# Shaping a minibinder for the nitrite reductase small subunit

The target is the nitrite reductase (NAD(P)H) small subunit from Paenibacillaceae: MLDAGKPDEYPIGLGREVRAGSLSVAVFRASGGRWYALENKTPHAKGGSLAEAIVSGDYLYCPVRDLKIALGSGEVQAPDTGQVRTFDIRVEDNRVRISIPKQS

The starting design is an 84-residue minibinder: QRNIIKLLKQYKKLFEGDPDYEDFYEVLSDLLDYLDDVEREIEEVDEEDDGAERRRLRRIYQRLMKKAQRFIDMLEKRLKAAQQ

Folding the sequences together gives this model.
Amino acid sequence: MLDAGKPDEYPIGLGREVRAGSLSVAVFRASGGRWYALENKTPHAKGGSLAEAIVSGDYLYCPVRDLKIALGSGEVQAPDTGQVRTFDIRVEDNRVRISIPKQS
Amino acid sequence: QRNIIKLLKQYKKLFEGDPDYEDFYEVLSDLLDYLDDVEREIEEVDEEDDGAERRRLRRIYQRLMKKAQRFIDMLEKRLKAAQQ
Repeated sequence: MLDAGKPDEYPIGLGREVRAGSLSVAVFRASGGRWYALENKTPHAKGGSLAEAIVSGDYLYCPVRDLKIALGSGEVQAPDTGQVRTFDIRVEDNRVRISIPKQS
Repeated sequence: QRNIIKLLKQYKKLFEGDPDYEDFYEVLSDLLDYLDDVEREIEEVDEEDDGAERRRLRRIYQRLMKKAQRFIDMLEKRLKAAQQ
């Protein structure tokens, strides 16, 4: 479990990059107390931090690539296609914790 | 020198009640709410002697403004394409 700090370090509507080795994770705090962790990489094209996308409802809007991505599934919405990797995230004991699978 | 807050408000009004642009309307509304919330927090801190928190909130505000600018740019490209 990656410790990503305290919940009050995350403004609602803003993404924040959290690193686990070479992996860059974008953490989002949505309204309604929902938390999401996705790989911090825009799908389909090089470049672009997903943490810079706009949170609205349960979706991310990436204006640079003009993509809409469902926060819970990481699925790019029609008419585009694609997938962003998601990670389990929870807030316990006033800490944000992200489940990162071990990689070599 | 574009006034991003004014543009957000203008596009929000333009799309109000238009089902073809409902998701854009919601994003514009949320961006304005996020910016307003941070601005209010800055005003509360400015009445207190806490320079570090004020700087943190101002950085958050600038990040939101950049996001809003990028969204406006994308929106204008879509509208221009639809006029063809």

The site is built mainly from strands and loops. The target's Leu14, Ile54, Tyr61 and Pro63 offer nonpolar surface, Ser56 and exposed backbone offer hydrogen bonds, and Glu52, Asp66 and Lys68 supply charges. The binder meets them with helices 2 and 3.

All structures and outcomes here are computed rather than measured, with each change judged by how a model rates the predicted interface. Every mutant is built on the best design so far and compared with it, and its changes carry forward only if it comes out ahead.

## 1. p.Val27Asp and p.Tyr34Asp

What happens when two positions on binder helix 2 become aspartate?

Result: The mutant comes out far behind in the prediction. Originally, Val27 rests on the target's Ser56 and Tyr61, while Tyr34 lies against target Gly13 and hydrogen-bonds to the Val55 backbone. The mutant cannot be placed reliably. Burying charges is a plausible cost, though neither change is tested alone.

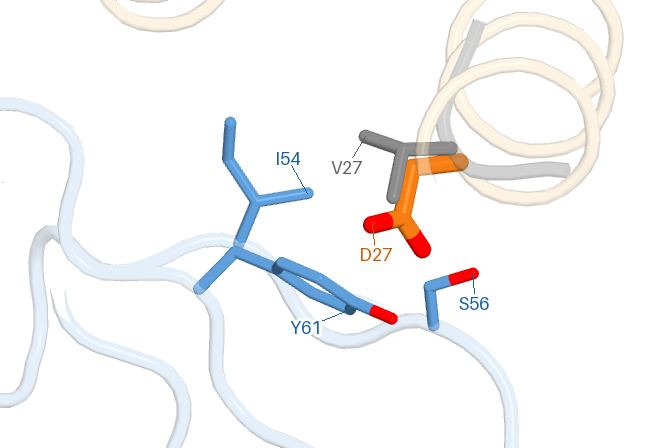
p.Val27Asp laid onto the earlier design's pose, with the old side chain gray, the new one orange, and target Ile54, Ser56 and Tyr61 blue. Dashes in these pictures mark polar contacts in a single prediction; the text counts only contacts that most of the models share.

## 2. p.Met74Leu

Does it matter whether binder helix 3 carries a flexible methionine or a branched leucine here?

Result: The two finish about level in the prediction, so Met74 stays. Both touch the target's Pro63 and Asp66, suggesting that either nonpolar shape fits. A new salt bridge between binder Arg63 and target Glu52 brings no evident advantage.

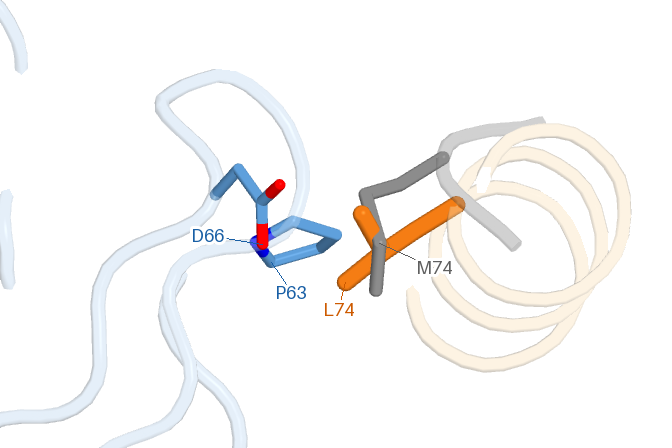
p.Met74Leu beside target Pro63 and Asp66.

## 3. p.Asp30Glu

What if an acidic side chain on helix 2 grows by one carbon?

Result: The prediction puts this mutant behind. Binder Asp30 hydrogen-bonds to target Ser56, whereas the glutamate version has no dependable pose. Since the charge is unchanged, the shorter reach may be what suits this spot.

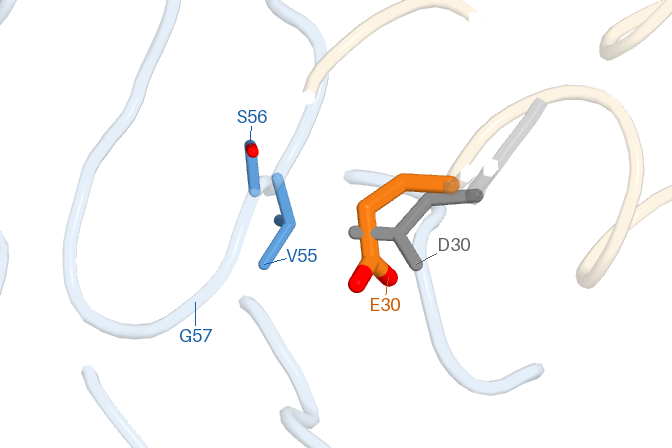
p.Asp30Glu with target Val55, Ser56 and Gly57.

## 4. p.Val27Phe and p.Phe71Leu

How does the binder fare with an aromatic ring added to helix 2 and another removed from helix 3?

Result: It falls far behind in the prediction. Val27 normally meets target Ser56 and Tyr61, and Phe71 covers target Ile54. Crowding at 27 or lost coverage at 71 could be responsible, but the mutant's placement is too uncertain to tell.

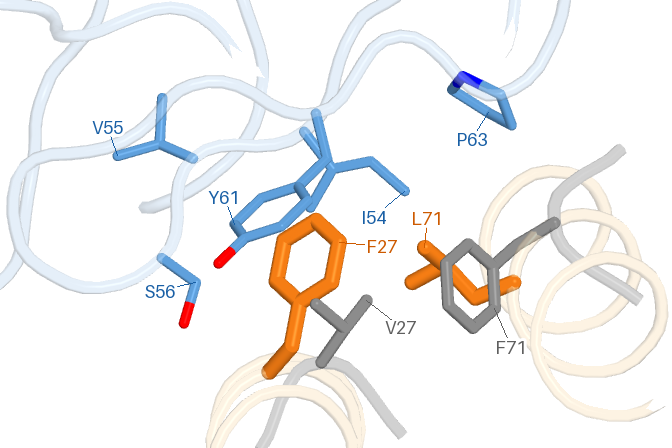
p.Val27Phe and p.Phe71Leu near target Ile54, Ser56, Tyr61 and Pro63.

## 5. p.Glu26Asp and p.Tyr34Ala

What follows from shortening two side chains on helix 2?

Result: The pair comes out behind in the prediction. Binder residue 26 only grazes target Ser56 in either form. Ala34 loses the tyrosine's contact with target Gly13 and its hydrogen bond to the Val55 backbone, making that change the likelier cause.

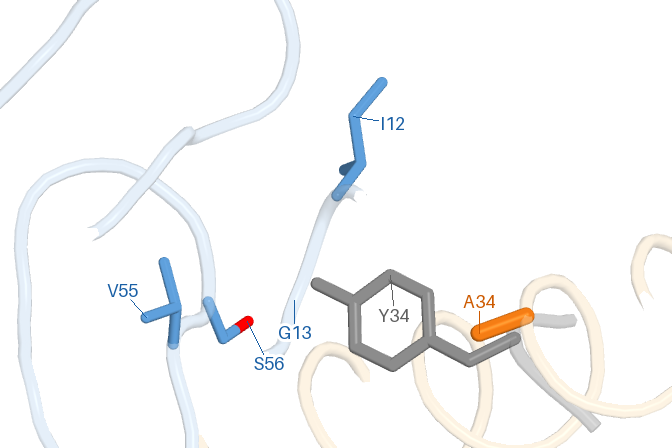
p.Tyr34Ala with target Ile12, Gly13, Val55 and Ser56.

## 6. p.Phe24His and p.Lys67Ile

What if helix 2 takes a more polar ring while helix 3 trades a charge for a branched hydrocarbon?

Result: This mutant comes out far ahead in the prediction and becomes the best design so far, carrying both changes forward. Lys67 lay against the target's Leu14, Glu52 and Ile54 and hydrogen-bonded to the backbone of Ala51, Glu52 and Ala53. Ile67 keeps only the packing against Glu52 and Ile54. Binder Tyr34 now also reaches Ile54, while binder Phe71 trades that contact for target Pro63.

Isoleucine may cover this patch without the cost of stripping water from a charge. Binder residue 24 makes no lasting target contact in either form, but its contribution cannot be separated out.

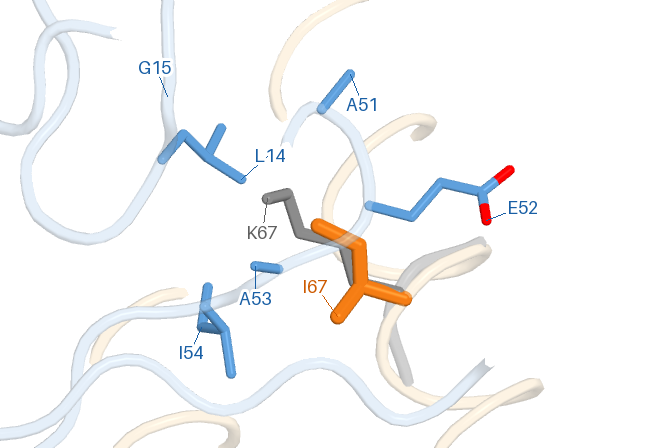
p.Lys67Ile among target Leu14, Ala51, Glu52, Ala53 and Ile54.

## 7. p.Tyr34Glu

How does glutamate compare with tyrosine at this helix 2 position?

Result: Glutamate lands far behind in the prediction. Tyr34 spans the target's Ile12, Gly13 and Ile54 and bonds to the Val55 backbone, but Glu34 merely brushes Ile12. Binder Asp30 also loses its packing against target Ser56. A carboxylate apparently cannot replace the broad ring and its hydroxyl.

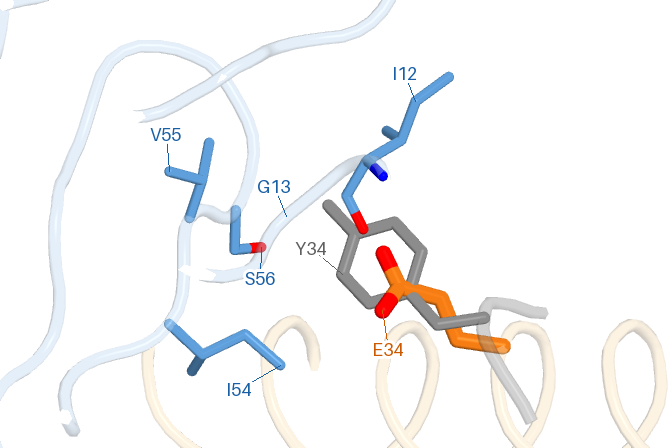
p.Tyr34Glu facing target Ile12, Gly13, Ile54 and Val55.

## 8. p.Val27Thr and p.Ile67Lys

What happens when helix 2 gains a hydroxyl and lysine returns to helix 3?

Result: In the prediction, the mutant ends up far behind. The binder shifts, with Thr27 hydrogen-bonding to target Ser56 where valine touched Tyr61. Lys67 forms a salt bridge with target Glu52 but leaves Ile54. Binder Asp20 replaces Asp23 as the partner of target Lys68, and binder Asp30 loses its bond to Ser56. The new polar contacts seem a poor exchange for the earlier fit.

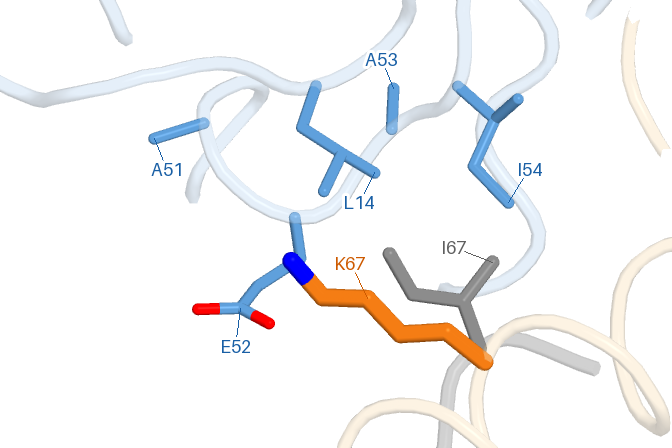
p.Ile67Lys near target Leu14, Glu52 and Ile54.

## 9. p.Leu31Phe and p.Tyr34Asp

What if helix 2 gains a ring at 31 and swaps the ring at 34 for an acid?

Result: The prediction places the pair far behind. Phe31 keeps leucine's contact with target Ile54 and adds Leu14, but Asp34 holds none of tyrosine's contacts. The binder settles differently, taking its Asp23 and Val27 off target Tyr61. Losing Tyr34 may be explanation enough, so Phe31 cannot be judged separately.

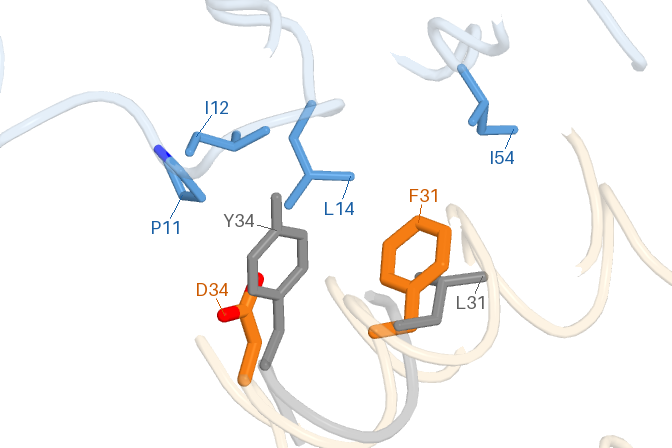
p.Tyr34Asp and p.Leu31Phe near target Pro11, Ile12, Leu14 and Ile54, with the old binder laid onto the new pose.

## 10. p.Val27Ala and p.Tyr34Phe

How does helix 2 respond to losing two methyl groups and a hydroxyl?

Result: The trimmed mutant comes out far behind in the prediction. Ala27 still touches target Tyr61, and Phe34 still meets target Gly13 and Ile54, but the Ile12 contact and the bond to the Val55 backbone disappear. The missing hydroxyl is a likely cause, although thinner packing at 27 could contribute.

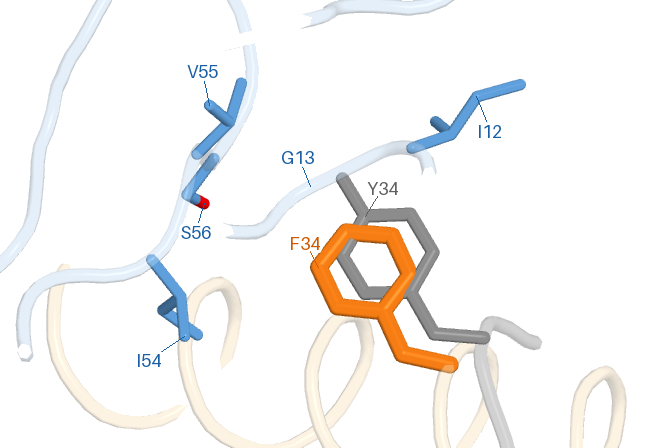
p.Tyr34Phe beside target Ile12, Gly13, Ile54 and Val55.

## 11. p.Val27Asn

What does a neutral, polar amide do in place of this helix 2 valine?

Result: It leaves the design far behind in the prediction. Val27 sits against target Tyr61, and no trustworthy pose emerges with asparagine. This isolated change suggests that the target's ring prefers a compact nonpolar neighbour.

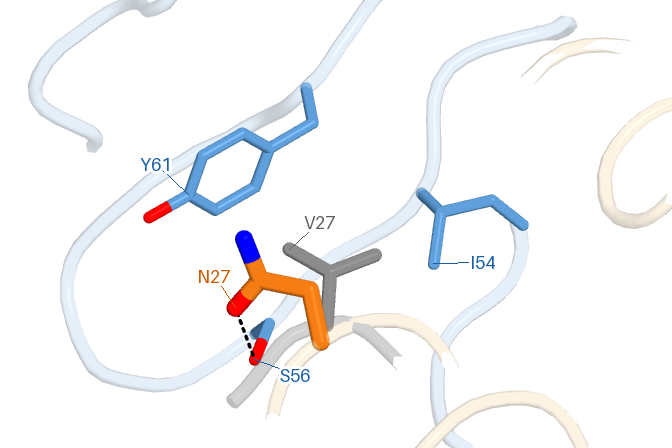
p.Val27Asn with target Ile54, Ser56 and Tyr61.

## 12. p.Leu31Ala and p.Arg63Lys

What if a helix 2 leucine shrinks and a helix 3 arginine becomes lysine?

Result: Together they come out behind in the prediction. Ala31 scarcely reaches target Ile54, which leucine covered, and binder Ile67 loses contact with it too. Lys63 retains a hydrogen bond to the target's Gly15 backbone but lacks arginine's packing against Leu14. Reduced coverage at either spot could explain the outcome.

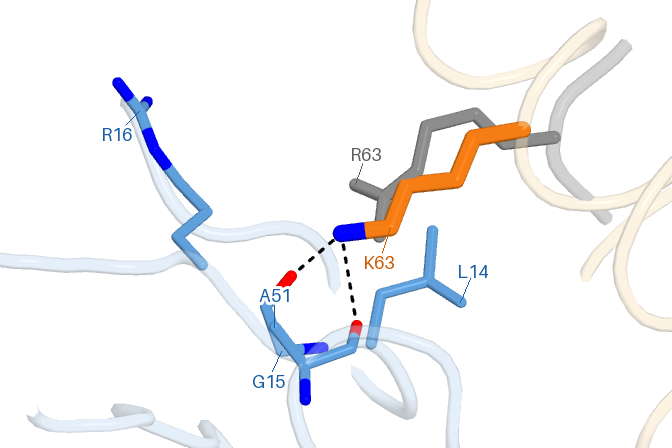
p.Arg63Lys near target Leu14, Gly15, Arg16 and Ala51.

## 13. p.Arg63Trp

How does a large aromatic side chain fare at the same helix 3 position?

Result: Tryptophan finishes behind arginine in the prediction. It lies against the target's Leu14, Gly15 and Arg16 but gives up the hydrogen bond to the Gly15 backbone. Broader contact apparently does not repay the loss of that bond or of the charge.

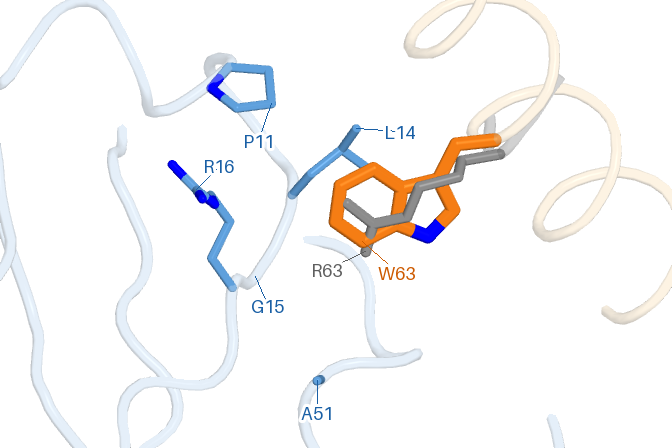
p.Arg63Trp beside target Leu14, Gly15 and Arg16.

## 14. p.Arg78Leu

What happens when a charge near the end of helix 3 becomes nonpolar?

Result: The mutant drops behind in the prediction. Arg78 forms a salt bridge with target Asp66, whereas leucine finds no stable partner. Contacts from binder Ile67 to target Glu52 and from binder Phe71 to target Pro63 also vanish, so the bridge may help seat the helix.

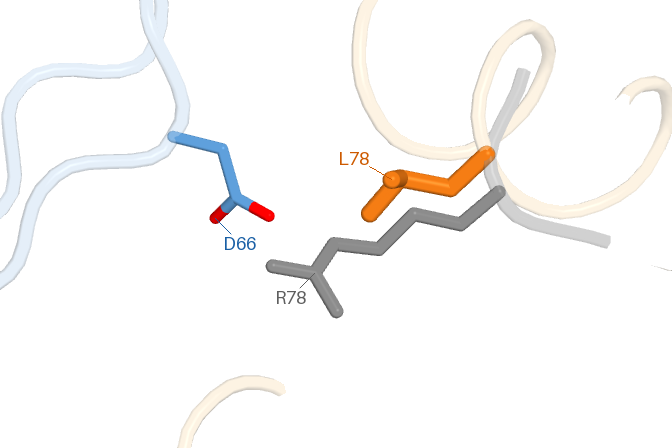
p.Arg78Leu with target Asp66.

## 15. p.Ile67Met

Does shape matter at this helix 3 position if the side chain stays nonpolar?

Result: Methionine comes out far behind in the prediction. It touches the target's Leu14 instead of Glu52 and Ile54, and binder Arg63 loses its own contact with Leu14. Isoleucine's compact, branched shape seems to matter beyond its hydrophobicity.

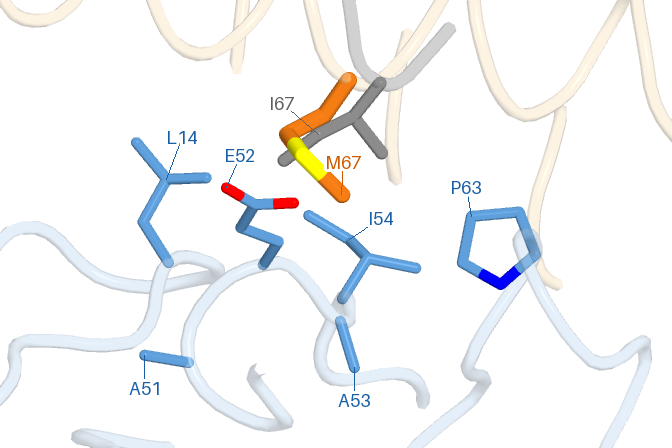
p.Ile67Met among target Leu14, Glu52, Ile54 and Pro63.

## 16. p.Lys66Arg

What comes of exchanging one positive side chain for another on helix 3?

Result: The prediction puts this mutant ahead, and Arg66 joins the best design so far. Neither lysine nor arginine contacts the target consistently, but binder Phe71 gains packing against target Ile54 and Tyr61. The effect may be indirect, and the contacts do not show how it arises.

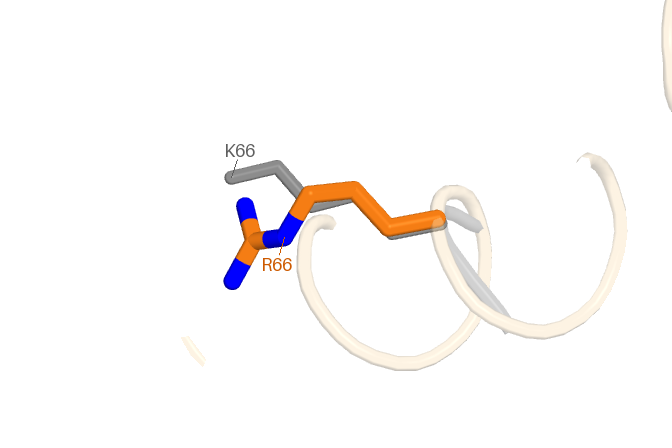
p.Lys66Arg, with no target residue close enough to be drawn.

## 17. p.Arg63Gln

What if neutral glutamine replaces this helix 3 arginine?

Result: The design falls behind in the prediction. Gln63 still touches target Leu14 but lacks the hydrogen bonds that Arg63 now makes to the target's Gly15 and Ala51 backbone, a plausible reason for the drop. Binder His24 gains a bond to target Tyr61, while binder Asp23 and Phe71 lose packing against Tyr61 and Ile54, respectively.

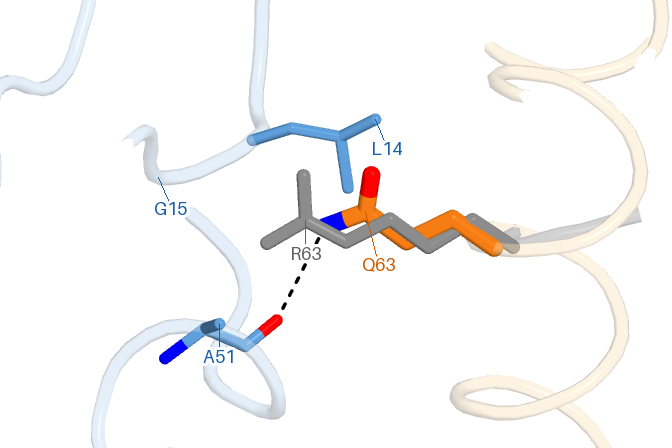
p.Arg63Gln with target Leu14, Gly15 and Ala51.

## 18. p.Glu26Arg and p.Arg63Gln

How does the same glutamine fare alongside a charge reversal on helix 2?

Result: This mutant also comes out behind in the prediction. Gln63 again misses the backbone bonds. Where Glu26 skimmed target Ser56, Arg26 sits near target Lys68 and may repel it. Binder Arg70 loses packing against target Glu52, as does binder Phe71 against target Ile54 and Tyr61. Whether Arg26 adds a penalty of its own is unclear.

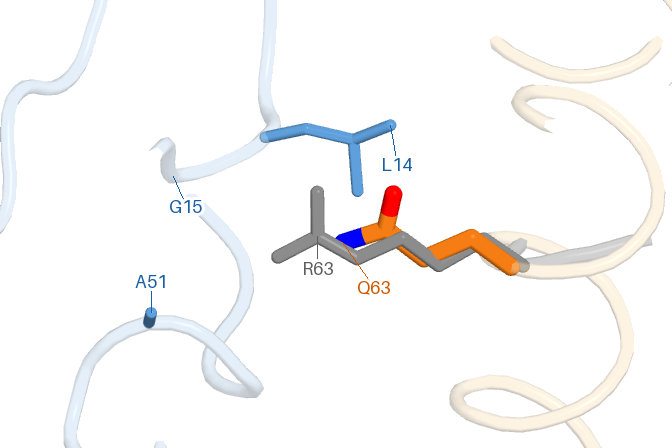
p.Arg63Gln in the double mutant, near target Leu14, Gly15 and Ala51.

## 19. p.Arg70Ala

What happens when another helix 3 arginine is cut back to a methyl group?

Result: The prediction is about even, so Arg70 stays. Alanine keeps the contact with target Pro63 but loses the packing and salt bridge with Glu52. Binder Val27 gains contact with target Ser56, while binder Asp23 loses packing against target Lys68. The bridge to Glu52 appears dispensable.

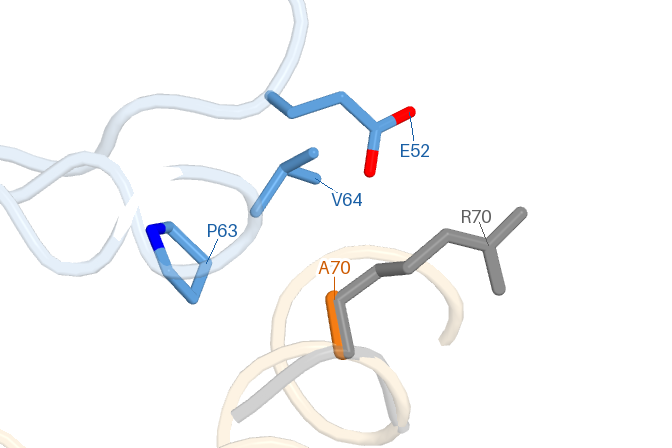
p.Arg70Ala beside target Glu52, Pro63 and Val64.

## What this target wants from a binder

The best design overall carries p.Phe24His, p.Lys66Arg and p.Lys67Ile: QRNIIKLLKQYKKLFEGDPDYEDHYEVLSDLLDYLDDVEREIEEVDEEDDGAERRRLRRIYQRLMRIAQRFIDMLEKRLKAAQQ

It comes out far ahead of the starting design in the prediction, and its interface is modelled with confidence.

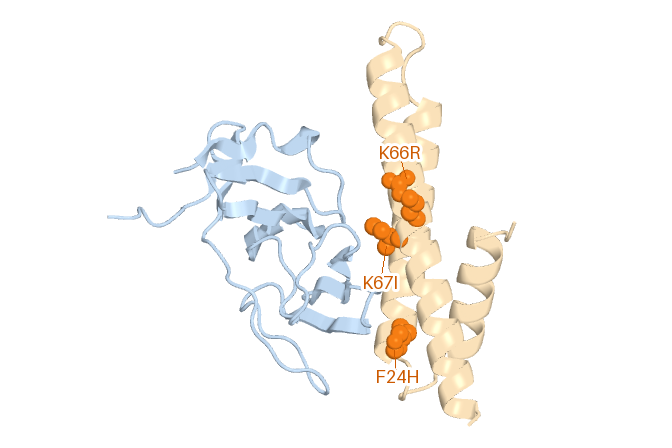
The whole final complex, with the target pale blue, the binder pale orange and the side chains that differ from the start as orange spheres.

The predictions favor closely fitted nonpolar side chains around the target's Ile54 and Tyr61. On the binder, that means isoleucine at 67 and valine at 27, supported by Leu31 and Phe71, which are changed only alongside other residues. Methionine and leucine serve about equally at 74.

Around this core, they favor particular polar partners: binder Tyr34 for the target's Val55 backbone, Arg63 for its Gly15 and Ala51 backbone, Asp30 for its Ser56 and Arg78 for its Asp66. Binder Arg70 matters less. Away from direct contact, arginine is preferred to lysine at 66, while the value of His24 alone remains unknown.

The predictions argue against a polar side chain at binder position 27, methionine or probably lysine at 67, a longer acid at 30, and giving up Tyr34, Arg63 or Arg78. At this site, matching a residue's charge or hydrophobicity is often not enough, because its shape and hydrogen-bonding reach also appear to count.